# Side-chain replacements in a nanobody against a YopX domain protein

Target, YopX protein domain-containing protein: MKQIRLGDFIEVTERLDQESFFGQLIDIAPCIWARGDFLRLVDDAGNEVQVNTVNIDMINGTVVGEIIRNAHGFMYCEEKI

Starting nanobody (VHH), with both chains numbered sequentially: QVQLQESGGGLVQPGGSLRLSCSASGSTSSIKSNGWYRQALGKQRELVANIFSSGITSYIDSVKGRFTISRDNAKNMVYLQMNSLKPEDTAVYFCNARVRRGPGSPRYYEYWGQGTQVTVSS

The two are predicted to dock like this:
């Protein structure tokens, strides 16, 4: 599994529309009304996006299998090929 | 629209160096960031390095200290200097460009080059 830390720059691609955002991970918190965790990303111009991990298809161009929040940010693995 | 072309790939021995180049044409002033990605045989594509138009850079852990992304705005070129190459760096390397979908939008269009092969083998 690969570790992403708060402060890291990542690309996130959402499953439904294949739209991407590239920004710095500034926060991760559990979603209180549904499954998953919310990621908050901010780009170098200050634009913010909040994305639920259940809606994520790719991180850094890699289709993800599992995303696990931890004390440093989150870990993810590649979806099996 | 943005068109990208990679070059500079090749065969190199472990510990060697290569410099990849990415030439951009078209609406190049609209580019907000550029990235280098790689895809090894039987693996998914992964980000390697990114540079924003502001000059801020970022790298994945496995290449930090070995790879350097840079940009020459006058020539519309993006480079990836790869030092201390290892067999696990063997992959097709792709350049991309990101253009915002609209003014102030947090979303963007991605444009991709065709890729250039890097092979690190004795």
């Amino acid at each position: 599994m690969k570790q992403i830390r708060l402060g890291d720059f990542i690309e996130v691609t959402e499953r439904l529309d294949q739209e991407s955002f590239f920004g710095q991970l500034i926060d991760i918190a559990p979603c209180i009304w549904a499954r998953g965790d919310f990621l908050r990303l901010v780009d170098d111009a200050g634009n913010e996006v909040q994305v639920n991990t259940v809606n994520i298809d790719m991180i850094n161009g890699t289709v993800v299998g599992e995303i696990i929040r931890n004390a440093h940010g989150f870990m993810y693995c590649e979806e099996k090929i | 629209q943005v068109q990208l072309q990679e070059s500079g790939g090749g065969l190199v021995q472990p510990g060697g160096s290569l410099r990849l180049s990415c030439s951009a044409s078209g609406s190049t002033s609209s580019i907000k960031s550029n990235g280098w990605y790689r895809q090894a045989l039987g693996k998914q594509r992964e980000l390697v390095a990114n540079i924003f138009s502001s000059g801020i850079t970022s790298y994945i852990d496995s290449v930090k200290g070995r790879f350097t992304i840079s940009r020459d705005n006058a020539k519309n070129m993006v480079y990836l200097q790869m030092n201390s190459l290892k067999p696990e760096d063997t992959a097709v390397y792709f350049c991309n460009a990101r253009v915002r979908r609209g003014p102030g939008s947090p979303r963007y269009y991605e444009y991709w080059g065709q890729g250039t092969q890097v092979t690190v083998s004795s």

All structures here are modeled, and every effect on binding is a prediction drawn from them rather than a measurement.

## Contacts around target Phe22

The first candidate, F52Y, adds a hydroxyl to a CDR2 ring that rests against target Phe9, Phe22 and Asp44. For this variant, the predicted affinity declines, and the starting design remains the template. No reliable bound arrangement emerges. The site may lack the room, or the hydrogen-bond partner, that a hydroxyl needs.

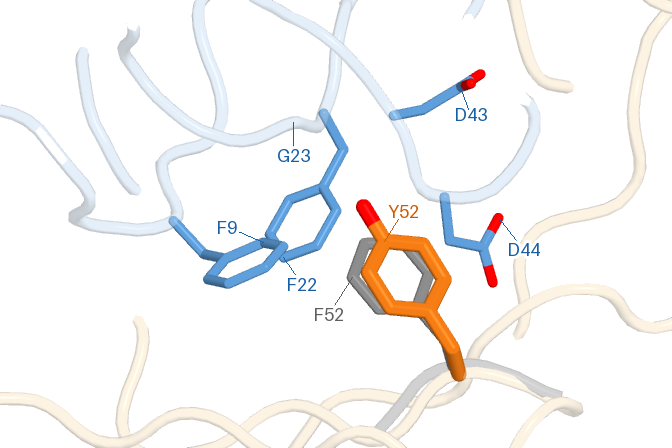
F52Y beside target Phe9, Phe22, Gly23, Asp43 and Asp44, with the old side chain gray, the new one orange and target residues blue. Only one of the repeated predictions is pictured each time, with dashes for its possible hydrogen bonds; the discussion ignores those that don't recur across predictions.

R98Q replaces a CDR3 arginine that forms a salt bridge with target Glu11 and lies against target Phe22. Carrying R98Q, the modeled complex appears far less stable than the template, and its geometry is uncertain. Glutamine is shorter and neutral, so it probably cannot match a long cationic side chain beside an aromatic ring and an acidic group.

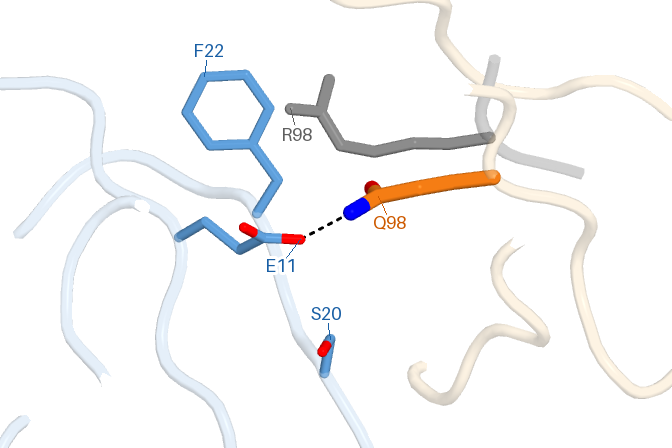
R98Q with target Glu11, Ser20 and Phe22.

## The middle of CDR3 and the CDR2 face

In CDR3, R107W exchanges an arginine that pairs with target Glu14 and touches target Glu19. Assessed against the template, its predicted binding is judged better, and it becomes the new template. The salt bridge is gone, but the indole contacts target Val12, Glu14, Glu19, Ser20, Phe21 and Val49. Burying this partly nonpolar surface plausibly outweighs an ion pair.

The surrounding interface also adjusts. Binder Tyr108 gains a backbone hydrogen bond with target Ser20 and a hydrogen bond to target Asp43, while binder Tyr37 reaches target Gly61. Binder Ile56 leaves target Phe9, and binder Asp61 loses its salt bridge with target Arg5.

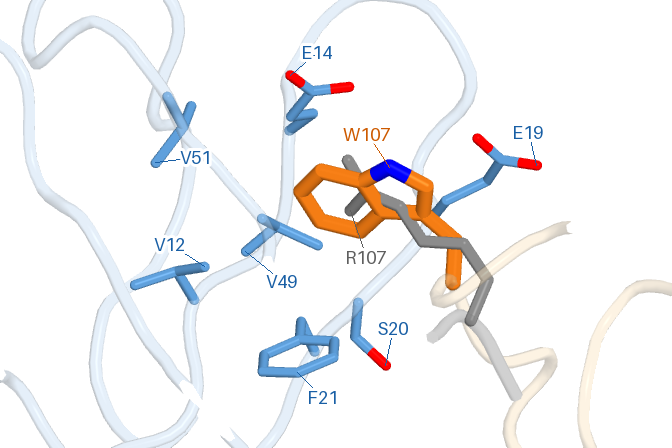
R107W with target Val12, Glu14, Glu19, Ser20, Phe21, Val49 and Val51.

S58T adds a methyl group to a CDR2 serine lying against target Phe9. The replacement is predicted to weaken binding sharply and is dropped. The candidate cannot be placed on the target with confidence, but such sensitivity to a small addition suggests little spare room beside the ring.

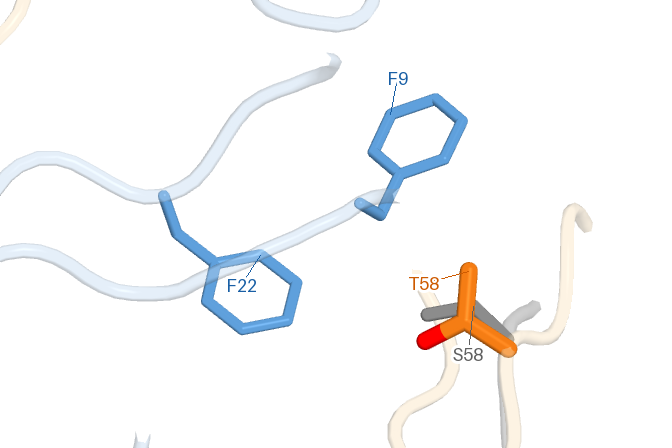
S58T with target Phe9 and Phe22.

P106A removes the ring of a CDR3 proline that contacts target Phe21 and Val49. For this variant, the computed affinity holds roughly steady, and the template keeps its proline. Alanine retains the contact with target Phe21 but not Val49, and binder Tyr37 picks up target Asn60. The proline ring itself therefore seems dispensable when a small nonpolar residue takes its place.

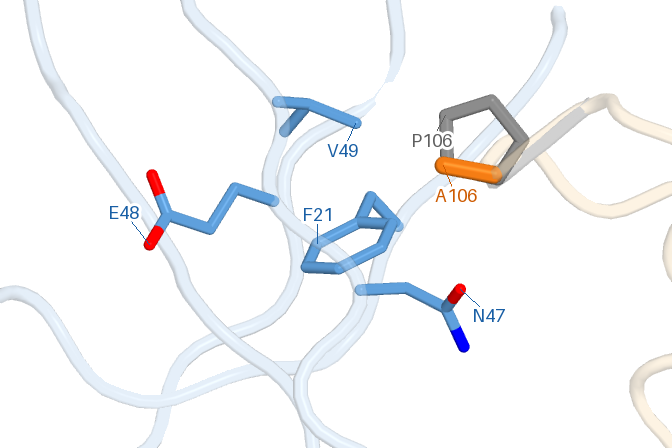
P106A with target Phe21, Asn47, Glu48 and Val49.

F52M puts a flexible thioether in place of the CDR2 phenylalanine, which in this template touches target Phe9, Phe22, Asp43 and Asp44. With F52M, the predicted complex appears much less stable than the template, and no dependable binding mode is found. Hydrophobicity alone is apparently insufficient, perhaps because a flat, rigid ring fits best against the target's two phenylalanines.

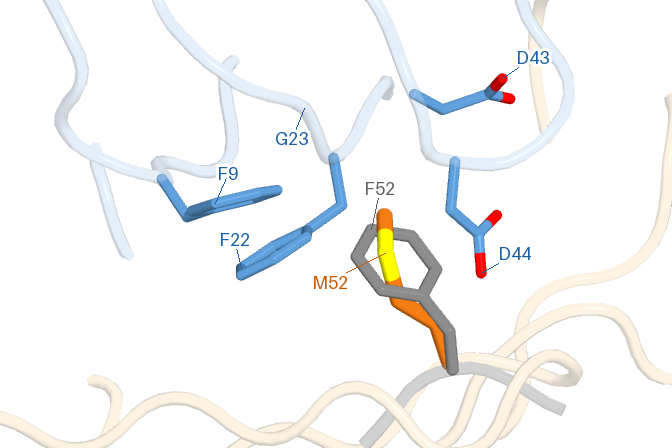
F52M with target Phe9, Phe22, Gly23, Asp43 and Asp44.

## Along target Glu19 to Phe22

Y108Q alters the CDR3 residue whose backbone hydrogen-bonds to that of target Ser20. The tyrosine also lies along target Ser20, Phe21 and Phe22 and hydrogen-bonds to target Asp43. Compared with the template, the variant is predicted to bind better, and it becomes the template, now carrying R107W/Y108Q.

Glutamine preserves the backbone pairing and the contact with target Phe21. It gives up the other packing and the bond to target Asp43, but forms a hydrogen bond to the backbone of target Phe22. Nearby, binder Pro106 gains contact with target Glu48. A slim amide may suit this strand better than a bulky ring because it can engage the main chain directly.

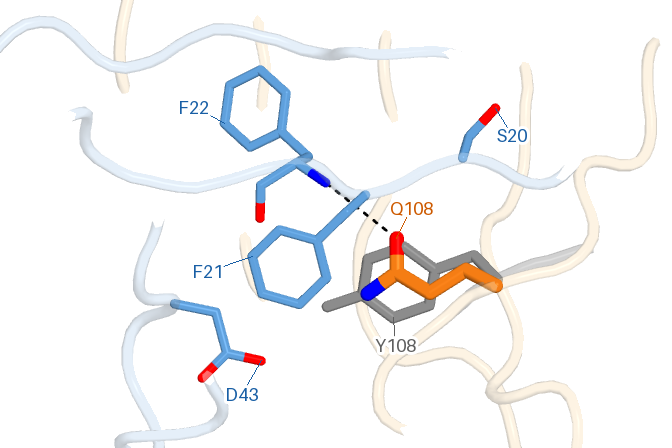
Y108Q with target Ser20, Phe21, Phe22 and Asp43.

N50V replaces a CDR2 asparagine that sits against target Phe22. This is expected to weaken binding greatly, and asparagine stays. With no trustworthy model of the complex, the cause is unclear. Valine branches close to the backbone and may crowd the ring, so an aromatic neighbor does not necessarily call for a more hydrophobic residue.

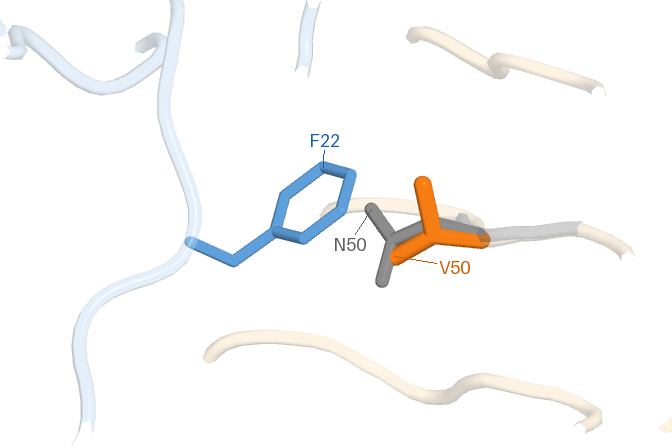
N50V overlaid on the template's pose, with target Phe22.

R98L substitutes leucine for the CDR3 arginine, whose only contact in the current template is with target Phe22. For the R98L variant, the predicted affinity falls steeply, and the binder's position is left unresolved. Because this template lacks the salt bridge to target Glu11, that bond cannot be the whole explanation. Both leucine and glutamine lack arginine's reach and its flat, charged end, which may favor the face of an aromatic ring.

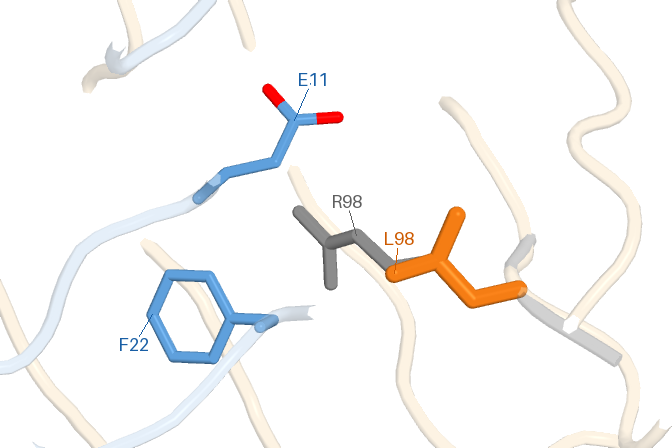
R98L overlaid on the template's pose, with target Glu11 and Phe22.

R101H changes a CDR3 arginine that both lies against target Glu19 and forms a salt bridge with it. Carrying R101H, the computed complex appears far less stable than the template and has no well-defined arrangement. Histidine is shorter and mostly uncharged at neutral pH, so it probably cannot maintain the ion pair.

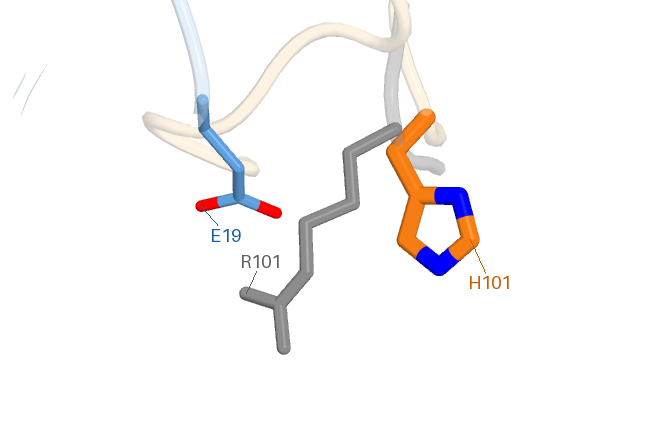
R101H overlaid on the template's pose, with target Glu19.

P106E introduces a carboxylate where the CDR3 proline now touches target Phe21, Glu48 and Val49. Set against the template, its predicted binding is judged much worse, and no credible docking results. Since alanine is tolerated in an earlier template, loss of the ring is an unlikely cause. More probably, the larger, negative side chain fits poorly between nonpolar residues and is repelled by target Glu48.

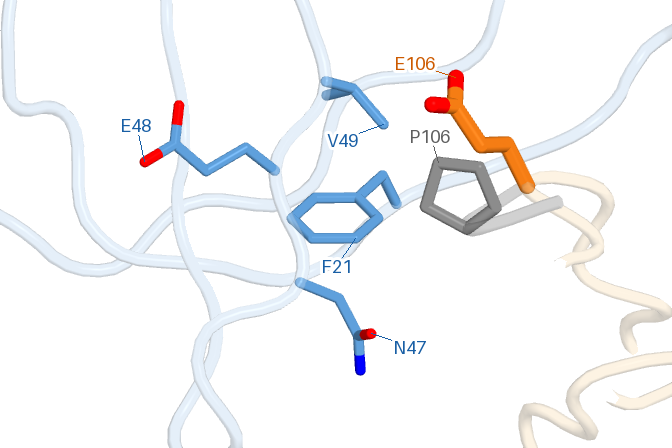
P106E overlaid on the template's pose, with target Phe21, Asn47, Glu48 and Val49.

R98M places a long, unbranched, neutral side chain at the CDR3 position where arginine meets target Phe22. The replacement is predicted to weaken binding severely, again without a reliable bound structure. Methionine mimics arginine's nonpolar stem but not its guanidinium group. Together with the glutamine and leucine results, this points to the charged end as the important part, although the contacts do not establish why.

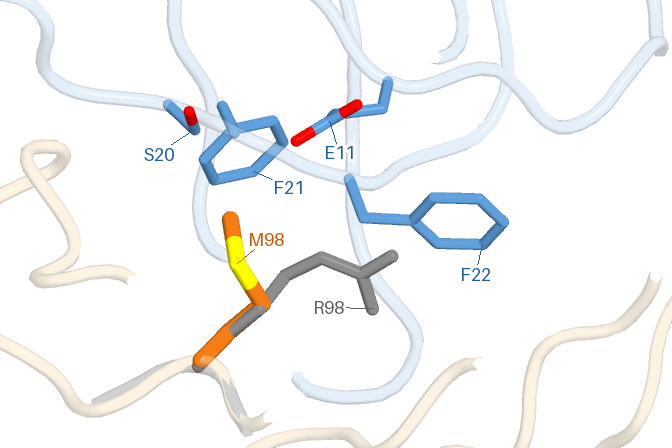
R98M overlaid on the template's pose, with target Glu11, Ser20, Phe21 and Phe22.

## The target Phe9 patch and the CDR3 flanks

S58R installs a long cationic side chain in place of the CDR2 serine beside target Phe9. For this variant, the modeled affinity drops markedly, and the complex cannot be modeled with confidence. Arginine can lie favorably against aromatic rings, but here, as with threonine, the extra bulk is the likely obstacle.

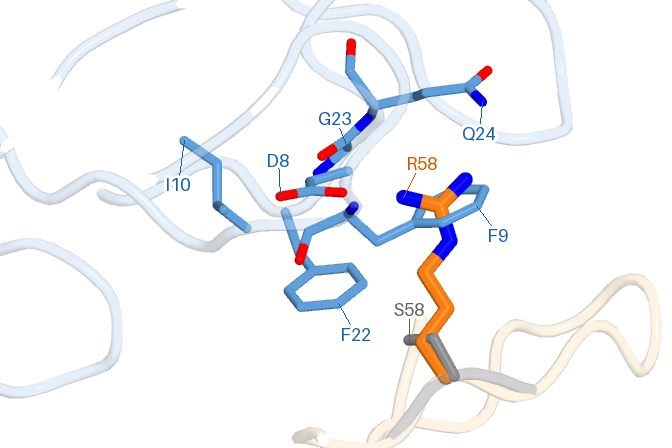
S58R overlaid on the template's pose, with target Asp8, Phe9, Ile10, Phe22, Gly23 and Gln24.

F52I replaces the CDR2 ring that contacts target Phe9, Phe22, Asp43 and Asp44 with a branched aliphatic group. With F52I, the predicted complex appears far less stable than the template, and its placement is uncertain. Tyrosine, methionine and isoleucine all fall short here, which suggests that the site selects for the shape of an unsubstituted phenyl ring.

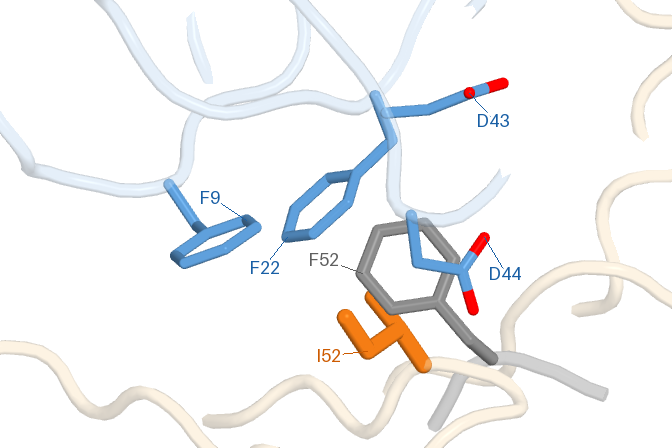
F52I with target Phe9, Phe22, Asp43 and Asp44.

R100K exchanges one basic residue for another at a CDR3 position that only grazes target Asn47 in the template. On comparison, its predicted binding is judged about equivalent, and arginine is retained. Lysine makes the same marginal contact. The salt bridge to target Asp43 seen in the starting design is already absent, so this conservative change probably has little to disturb.

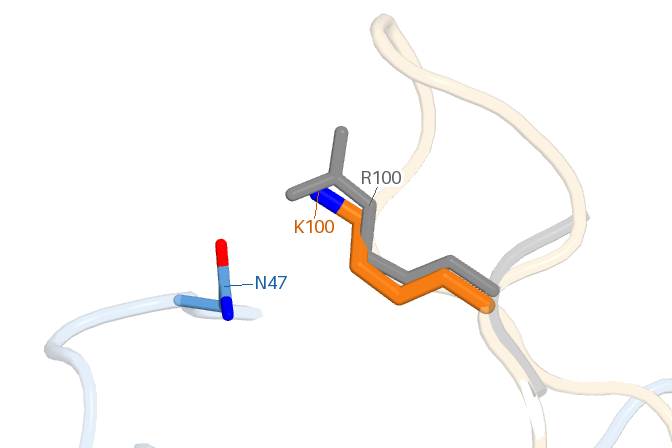
R100K with target Asn47.

S58I brings a branched hydrophobic group to the CDR2 serine's position against target Phe9. It is computed to weaken binding substantially, and no convincing bound orientation is obtained. Threonine, arginine and isoleucine differ in polarity and charge, but all are larger than serine, making size the simplest shared explanation.

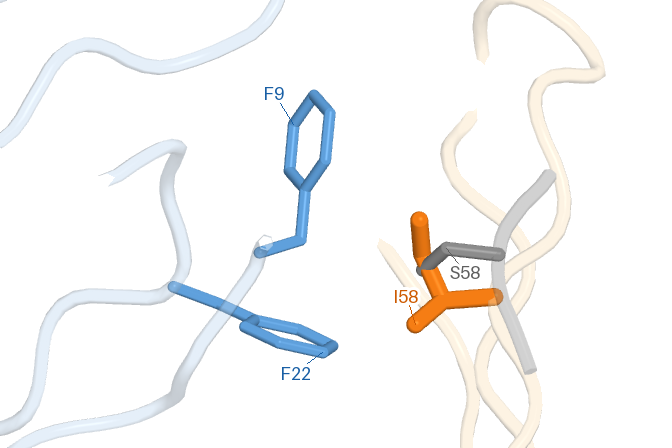
S58I with target Phe9 and Phe22.

Q108L replaces the CDR3 glutamine that pairs with the backbone of target Ser20, touches target Phe21 and hydrogen-bonds to the backbone of target Phe22. For the Q108L variant, the predicted affinity declines sharply, and glutamine is kept. Of those contacts, only the backbone pairing survives. Binder Phe52 also loses target Asp43, and binder Pro106 loses target Glu48. Tyrosine and glutamine can each form a side-chain hydrogen bond here, whereas leucine cannot, which may account for the loss.

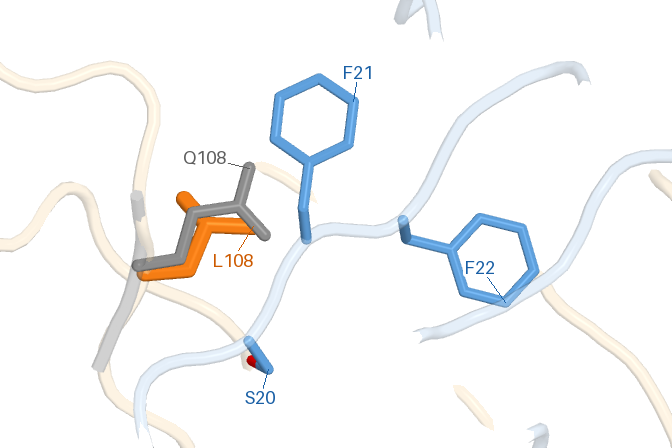
Q108L with target Ser20, Phe21 and Phe22.

## The resulting interface

The best design carries R107W/Y108Q. It is predicted to bind far better than the starting nanobody, although confidence in its modeled interface is only moderate.

Its sequence is: QVQLQESGGGLVQPGGSLRLSCSASGSTSSIKSNGWYRQALGKQRELVANIFSSGITSYIDSVKGRFTISRDNAKNMVYLQMNSLKPEDTAVYFCNARVRRGPGSPWQYEYWGQGTQVTVSS

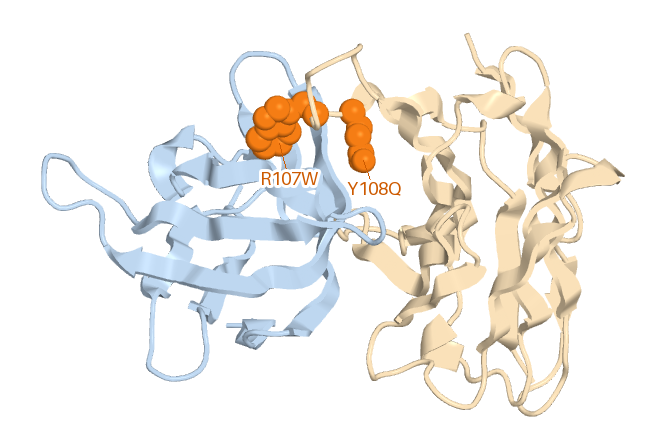
The whole final complex, with the target pale blue, the binder pale orange and the side chains that differ from the start as orange spheres.

The predictions favor a binder whose CDR3 follows the target strand from Glu19 to Phe22. At binder position 107, they favor a large aromatic side chain, with tryptophan covering target Val12, Phe21, Val49 and Val51. At position 108, they favor glutamine, which adds a side-chain hydrogen bond to the backbone pairing. Arginine is preferred at binder position 101, opposite target Glu19, and at position 98, against target Phe22. Binder position 106 accepts proline or alanine, and position 100 either arginine or lysine.

Around target Phe9 and Phe22, the models favor keeping binder Phe52, a small serine at position 58 and asparagine at position 50. Other modeled contacts remain untested by replacement. Binder Ser54 hydrogen-bonds to target Asp44, and in the framework Tyr37 bonds to target Glu11, Glu46 pairs with target Lys2, and Gln44, Arg45 and Leu47 engage the target loop from Asn60 to Val63.

The predictions disfavor added bulk at binder position 58, a hydroxylated or aliphatic side chain at 52, valine at 50, loss of the positive charge at 98 or 101, an acidic residue at 106, and a purely aliphatic side chain such as leucine at 108.